Engineer: What surface does this nanobody cover on its target, the plasmid stabilization protein from the Chryseobacterium group?

The target is: MTWTNKQIVSLLQDVNKVTLDLKNGKFNQFQRYSKDIRSALIGKKHVRMYFRKENESQIRILLFFDMRQNPEKIIDLLR

The starting nanobody is: EVQLVESGGRLVRTGGSLRLSCAASGFTISEAFVGWFRQAPGKEREVVAAIDEIPGFRWHADSVKGRFTISRDNAKNTVYLQMNSLKPEDTAVYYCAALPLTIRLDDPPFYWGQGTQVTVSS

Folding the sequences together gives this model.
Amino acid sequence: MTWTNKQIVSLLQDVNKVTLDLKNGKFNQFQRYSKDIRSALIGKKHVRMYFRKENESQIRILLFFDMRQNPEKIIDLLR
Amino acid sequence: EVQLVESGGRLVRTGGSLRLSCAASGFTISEAFVGWFRQAPGKEREVVAAIDEIPGFRWHADSVKGRFTISRDNAKNTVYLQMNSLKPEDTAVYYCAALPLTIRLDDPPFYWGQGTQVTVSS
């Protein structure tokens, strides 16, 4: 997986934005993967970040998935 | 309570080598995405290298590939940047930054060190 400097910077900015939305209670706006797992498109939509709400004050980042990879691998990694 | 402290920056000659350290406290470095960044005077901060919790993942910018190597020592809760074949254009303040994979919503998601100066003379 080869990322440019600009893609990494954009990714970091998008993580900040998602975290801010989550701080403001906006968990349900993100695409649902399962009961407790949501995802967001980041890095100019090349990367999908999966995350789980651990409690009212904590989120666990589970996976950064490059959207150019085989989607069936997502299912195996998230099991 | 979370801190990142860089050390090891100094003056070195072109062609020399240097190892930077980023010591973490308040979280476990092996459960974080960690990157080395640098900023030269008058330039934007750029990412140089990164490592995450997944074994074997390491990324290096093209400008340093083959010369710099990021690594981690979990026992010391520390990430390193080994810099070889140094050039004057590597002169910058080097920062480490970390994204812990368990994010407290009351905190910023990324933590930054204060930086360590690397100067490469001809």
């Amino acid at each position: 997986m080869t990322w440019t400097n600009k893609q990494i910077v954009s990714l970091l900015q998008d993580v900040n934005k998602v975290t801010l939305d989550l701080k403001n209670g906006k968990f349900n706006q993100f695409q649902r993967y399962s009961k407790d797992i949501r995802s967001a498109l980041i890095g100019k939509k090349h990367v999908r970040m999966y995350f789980r709400k651990e409690n009212e004050s904590q989120i666990r980042i589970l996976l950064f998935f490059d959207m150019r990879q085989n989607p069936e691998k997502i299912i195996d990694l998230l099991r | 309570e979370v801190q990142l402290v860089e050390s090891g920056g100094r003056l070195v000659r072109t062609g020399g080598s240097l190892r930077l350290s980023c010591a973490a406290s308040g979280f476990t470095i092996s459960e974080a995405f960690v990157g080395w960044f640098r900023q030269a005077p008058g330039k934007e901060r750029e990412v140089v290298a990164a490592i995450d919790e997944i074994p074997g993942f390491r990324w290096h910018a093209d400008s340093v590939k083959g010369r710099f190597t990021i690594s981690r020592d979990n026992a010391k809760n520390t990430v390193y940047l080994q810099m070889n074949s140094l050039k004057p254009e590597d002169t910058a303040v080097y920062y480490c930054a970390a994204l812990p994979l368990t994010i407290r919503l009351d905190d910023p998601p990324f933590y930054w060190g204060q930086g360590t100066q690397v100067t490469v003379s001809s």

Analyst: A largely hydrophobic helix face, including Ile8, Leu12 and Val15, and a neighbouring strand, whose Ile59 and Ile61 form backbone hydrogen bonds with the binder's CDR3. Numbering is sequential along each chain. The structures, and every verdict on whether binding rises, falls or holds, are computed rather than measured. Each mutant is compared with its parent, the best design so far.

Engineer: Is Thr102 to Phe, in CDR3, neutral for binding?

Analyst: Yes, it is predicted to be neutral, so the parent stays. Threonine touches target Gln58 and hydrogen-bonds to Arg60, whereas the ring rests against Arg60. New packing here and elsewhere may offset the lost bond.

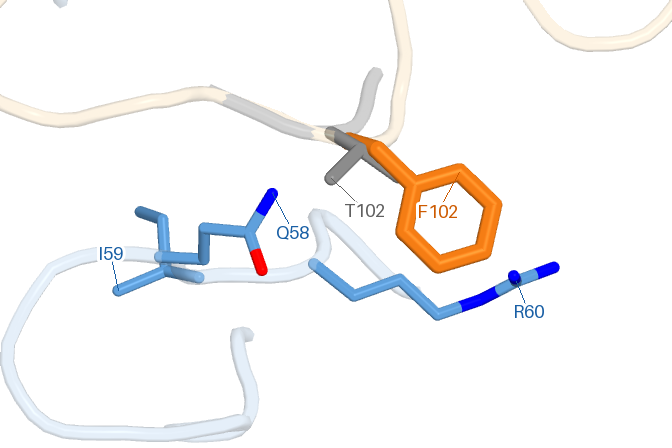
Thr102 to Phe near target Gln58 and Arg60, with the old side chain gray, the new one orange and target residues blue. The close-ups each come from a single predicted structure, whose polar contacts are dashed; some don't hold up in repeat predictions, and the text doesn't count them.

Engineer: Is Leu99 to Tyr, also in CDR3, harmful or helpful?

Analyst: Harmful, by prediction. Leucine sits against target Val15 and Ile61, while the mutant cannot be placed reliably. A larger ring with a polar tip may fit poorly between helix and strand.

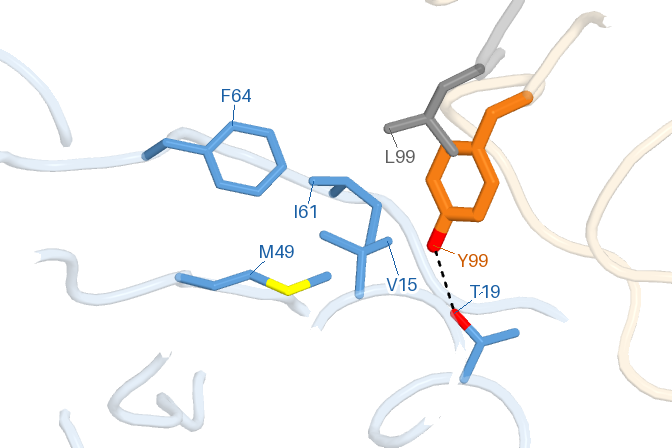
Leu99 to Tyr near target Val15, Ile61 and Phe64.

Engineer: How does the CDR3 pair Thr102 to Asn and Arg104 to Thr fare against the parent?

Analyst: It is predicted to fare better, and both mutations carry forward. Asn102 keeps the hydrogen bond to target Arg60 and also packs against it, while either residue at 104 only grazes target Ser57 and Gln58. In CDR2, Ile54 gains contact with target Ile61, Leu62 and Leu63. Neither mutation can be credited alone.

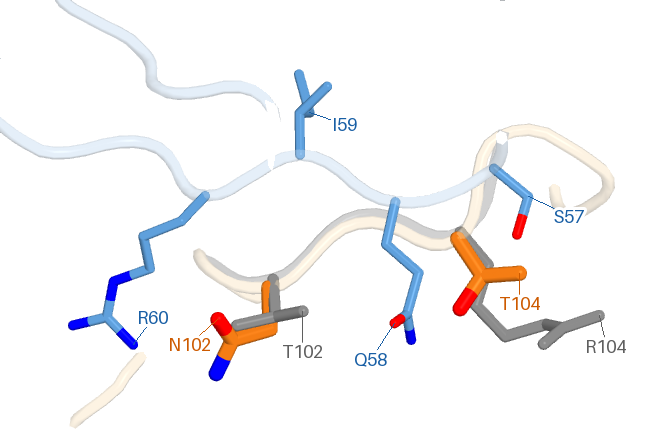
Thr102 to Asn and Arg104 to Thr near target Ser57, Gln58 and Arg60.

Engineer: Would Leu101 to Tyr in CDR3 be a gain or a loss?

Analyst: A predicted gain, making this the parent. Both residues lie against target Arg60 and Ile61 and pair with the Ile61 backbone, and binder Val47 loses a hydrogen bond to target Asn5. The contacts don't explain the improvement, though a ring may cover the strand more fully.

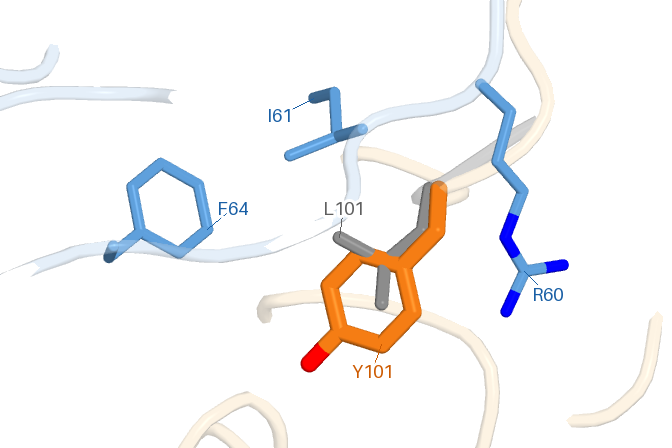
Leu101 to Tyr near target Arg60, Ile61 and Phe64.

Engineer: Is Phe110 to Val, late in CDR3, a neutral change?

Analyst: No, it is modelled as beneficial and is kept. Valine retains target Leu12 but gives up Val15. Meanwhile binder Phe33, Leu99 and Tyr101 reach target Ile8, Leu12 and Phe64, respectively. Less bulk may let these residues settle closer.

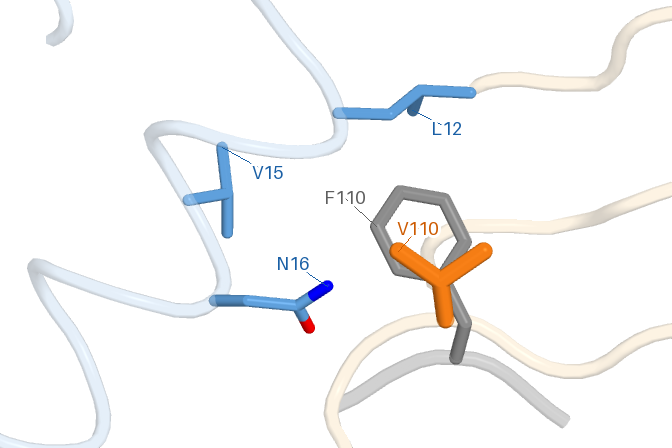
Phe110 to Val near target Leu12, Val15 and Asn16.

Engineer: Does Ile103 to Gly in CDR3 harm or help the complex?

Analyst: It is predicted to do great harm. Isoleucine contacts target Thr19, Ile59 and Ile61 while pairing with the Ile59 backbone. With glycine, no dependable binding arrangement emerges, probably because hydrophobic packing disappears and the loop loosens.

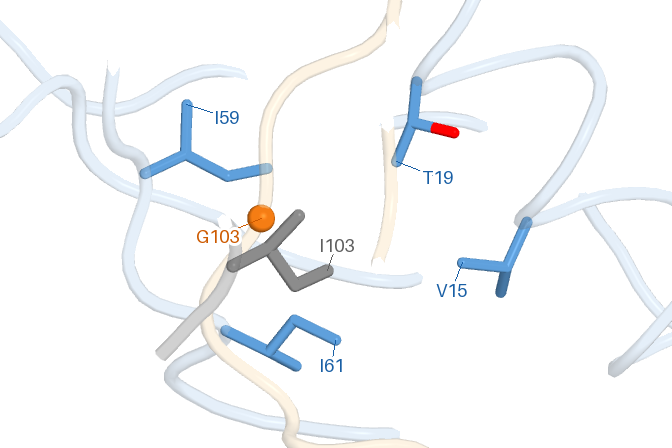
Ile103 to Gly, laid onto the parent's pose, near target Thr19, Ile59 and Ile61.

Engineer: How does the mutant with Pro55 to Tyr and Phe57 to Tyr, both in CDR2, compare?

Analyst: It fares worse in the prediction. Tyr55 keeps proline's contact with target Leu63, adds Phe64 and Phe65, and hydrogen-bonds to the Phe64 backbone. Tyr57 trades packing on target Met1 and Trp3 for a bond to the Met1 backbone. However, binder Asp52 leaves target Phe64, and binder Ile54 loses its backbone bond to Phe64 and its contact with Ile61. Those losses may outweigh the additions.

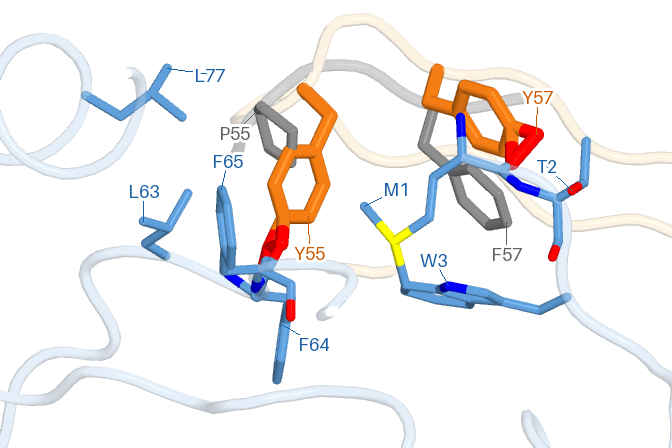
Pro55 to Tyr and Phe57 to Tyr near target Met1, Trp3, Leu63 and Phe64.

Engineer: Would Phe57 to Trp with Ile103 to Leu be a gain or a loss?

Analyst: A computed loss. Trp57 holds target Trp3 but not Met1, and Leu103 holds the target strand but not Thr19. Binder Asp52 and Ile54 also stop packing against target Phe64, as does binder Pro55 against Leu63. Either mutation, or both, could be responsible.

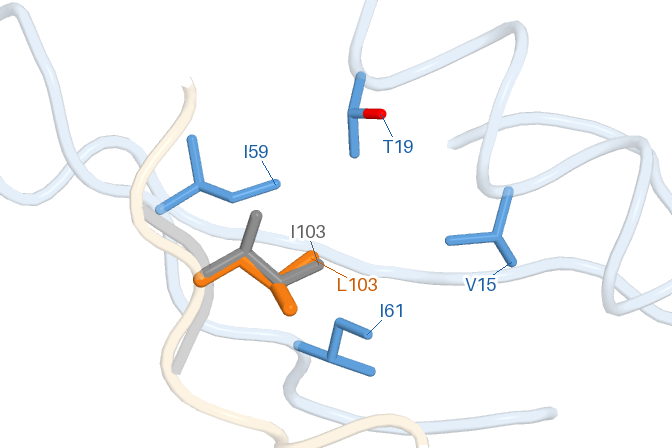
Ile103 to Leu near target Thr19, Ile59 and Ile61.

Engineer: Is Phe57 to Tyr neutral on its own?

Analyst: Yes, as modelled, and the parent stays. Either ring covers target Met1 and Trp3. This suggests that the earlier double tyrosine mutant suffers from Tyr55, alone or in combination.

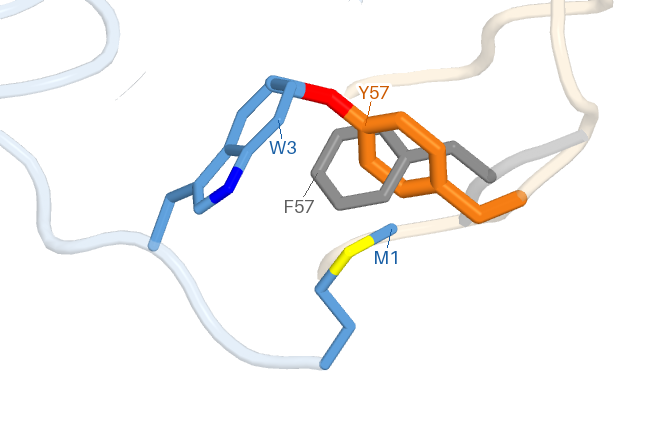
Phe57 to Tyr near target Met1 and Trp3.

Engineer: Is Leu105 to Phe in CDR3 harmful or helpful?

Analyst: Neither; predicted binding is similar, so leucine remains. The ring keeps target Leu22, Lys23, Ser57 and Ile59, and the backbone bond to Ser57 survives. It adds Glu56 and Gln58, but both it and binder Ile103 lose target Thr19, apparently an even trade.

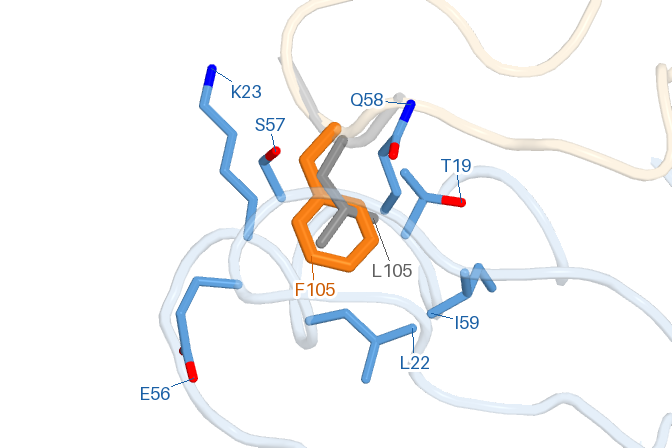
Leu105 to Phe near target Leu22, Lys23, Ser57 and Ile59.

Engineer: How does Pro109 to Thr in CDR3 fare?

Analyst: About equally in the prediction, and it isn't adopted. Both residues touch target Val15, Asn16 and Thr19. Threonine adds a hydrogen bond to Thr19, perhaps offset as binder Leu99 and Leu105 lose target Phe64 and Ile59, respectively.

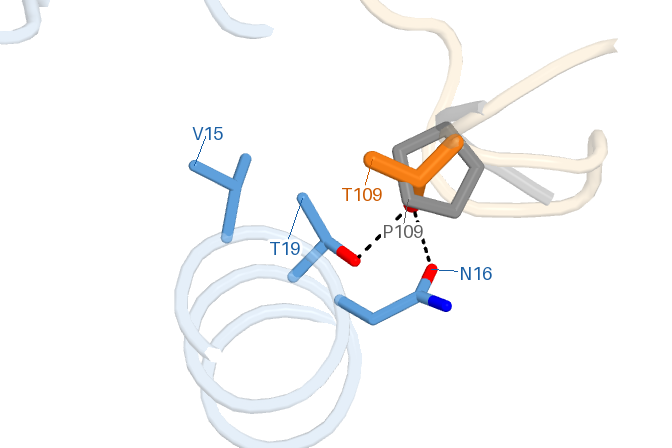
Pro109 to Thr near target Val15, Asn16 and Thr19.

Engineer: Would Ile103 to Tyr with Leu105 to Pro be a gain or a loss?

Analyst: A large predicted loss. Both original residues bridge the target's helix and strand, and the mutant finds no trustworthy position. Tyrosine may be too bulky, and proline restricts the backbone and cannot donate a hydrogen bond, but their effects can't be separated.

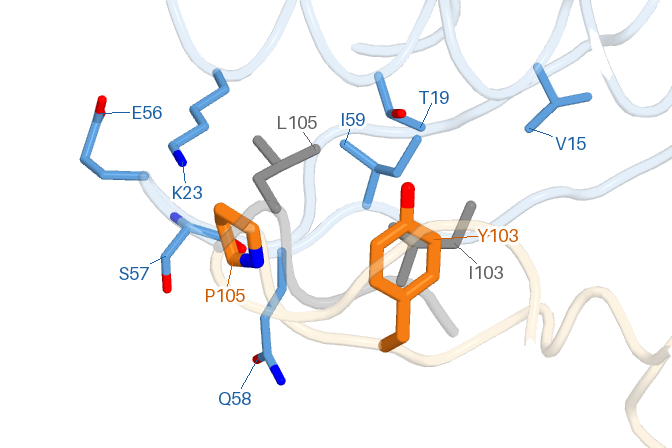
Ile103 to Tyr and Leu105 to Pro, laid onto the parent's pose, near target Thr19, Ser57 and Ile59.

Engineer: Is Leu99 to Gly neutral for binding?

Analyst: No, it is predicted to be highly detrimental. In this parent, leucine touches target Leu12, Val15, Ile61 and Phe64, whereas glycine makes no lasting contact. The binder shifts, its Phe33 losing target Ile8 and Phe64, and its Ile54 losing packing on Phe64. Leu99 therefore seems to support the surrounding interface.

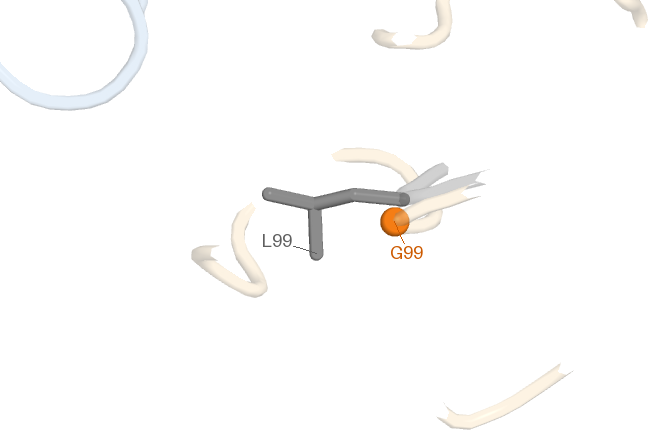
Leu99 to Gly, with the parent laid onto the new pose and no target residue close enough to draw.

Engineer: Is Ile103 to Ser harmful or helpful?

Analyst: Very harmful, by prediction. The mutant's placement is uncertain, as with glycine. A small polar side chain presumably cannot replace isoleucine against target Thr19, Ile59 and Ile61.

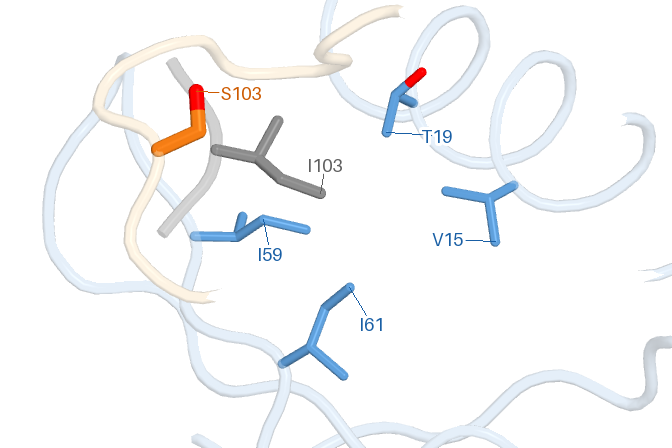
Ile103 to Ser, laid onto the parent's pose, near target Thr19, Ile59 and Ile61.

Engineer: How does Pro55 to Gly compare with the parent?

Analyst: It is expected to fare worse. Contact with target Leu63 fades, and binder Asp52 and Ile54 lose target Phe64, including Ile54's backbone bond. That bond also disappears in the mutant containing Tyr55, suggesting that proline holds CDR2 in shape.

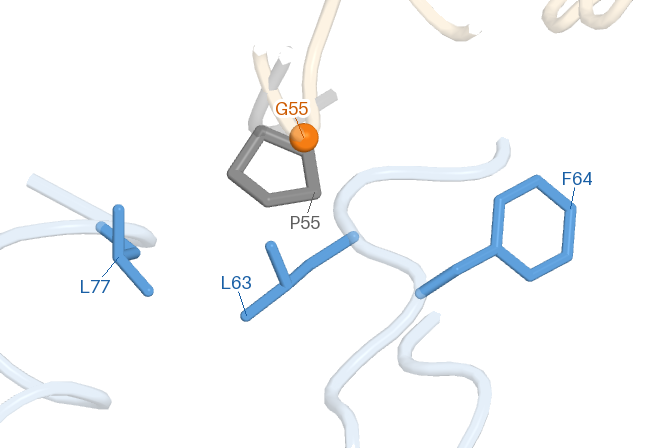
Pro55 to Gly near target Leu63, Phe64 and Leu77.

Engineer: Would Asn102 to Ser be a gain or a loss?

Analyst: Neither, as computed, so asparagine stays. Serine also hydrogen-bonds to target Arg60, which may explain the tie.

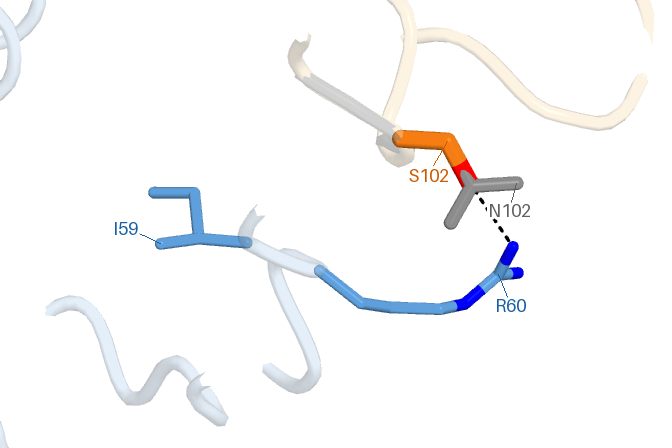
Asn102 to Ser near target Ile59 and Arg60.

Engineer: Which design is best overall?

Analyst: The one carrying Leu101 to Tyr, Thr102 to Asn, Arg104 to Thr and Phe110 to Val. It is predicted to bind far better than the start, with a confidently modelled interface.

Its sequence is: EVQLVESGGRLVRTGGSLRLSCAASGFTISEAFVGWFRQAPGKEREVVAAIDEIPGFRWHADSVKGRFTISRDNAKNTVYLQMNSLKPEDTAVYYCAALPYNITLDDPPVYWGQGTQVTVSS

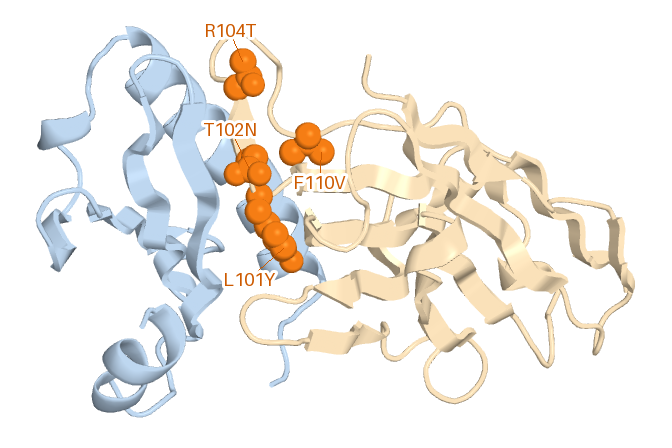
The whole final complex, with the target pale blue, the binder pale orange and side chains that differ from the start as orange spheres.

Engineer: What does this target want from a binder?

Analyst: The predictions favor a CDR3 whose backbone at 101, 103 and 105 pairs with target Ile61, Ile59 and Ser57, with aliphatic Leu99 and Ile103 bridging helix and strand. They prefer tyrosine to leucine at 101 and compact valine to phenylalanine at 110. In CDR2, they favor Pro55 beside Ile54, whose backbone bonds to target Phe64.

There is latitude elsewhere in the binder: Phe or Tyr at 57, Asn or Ser at 102, Leu or Phe at 105, and Pro or Thr at 109. The predictions argue against glycine or tyrosine at 99, tiny or polar residues at 103, replacing Pro55, and adding contacts at the expense of existing backbone pairing.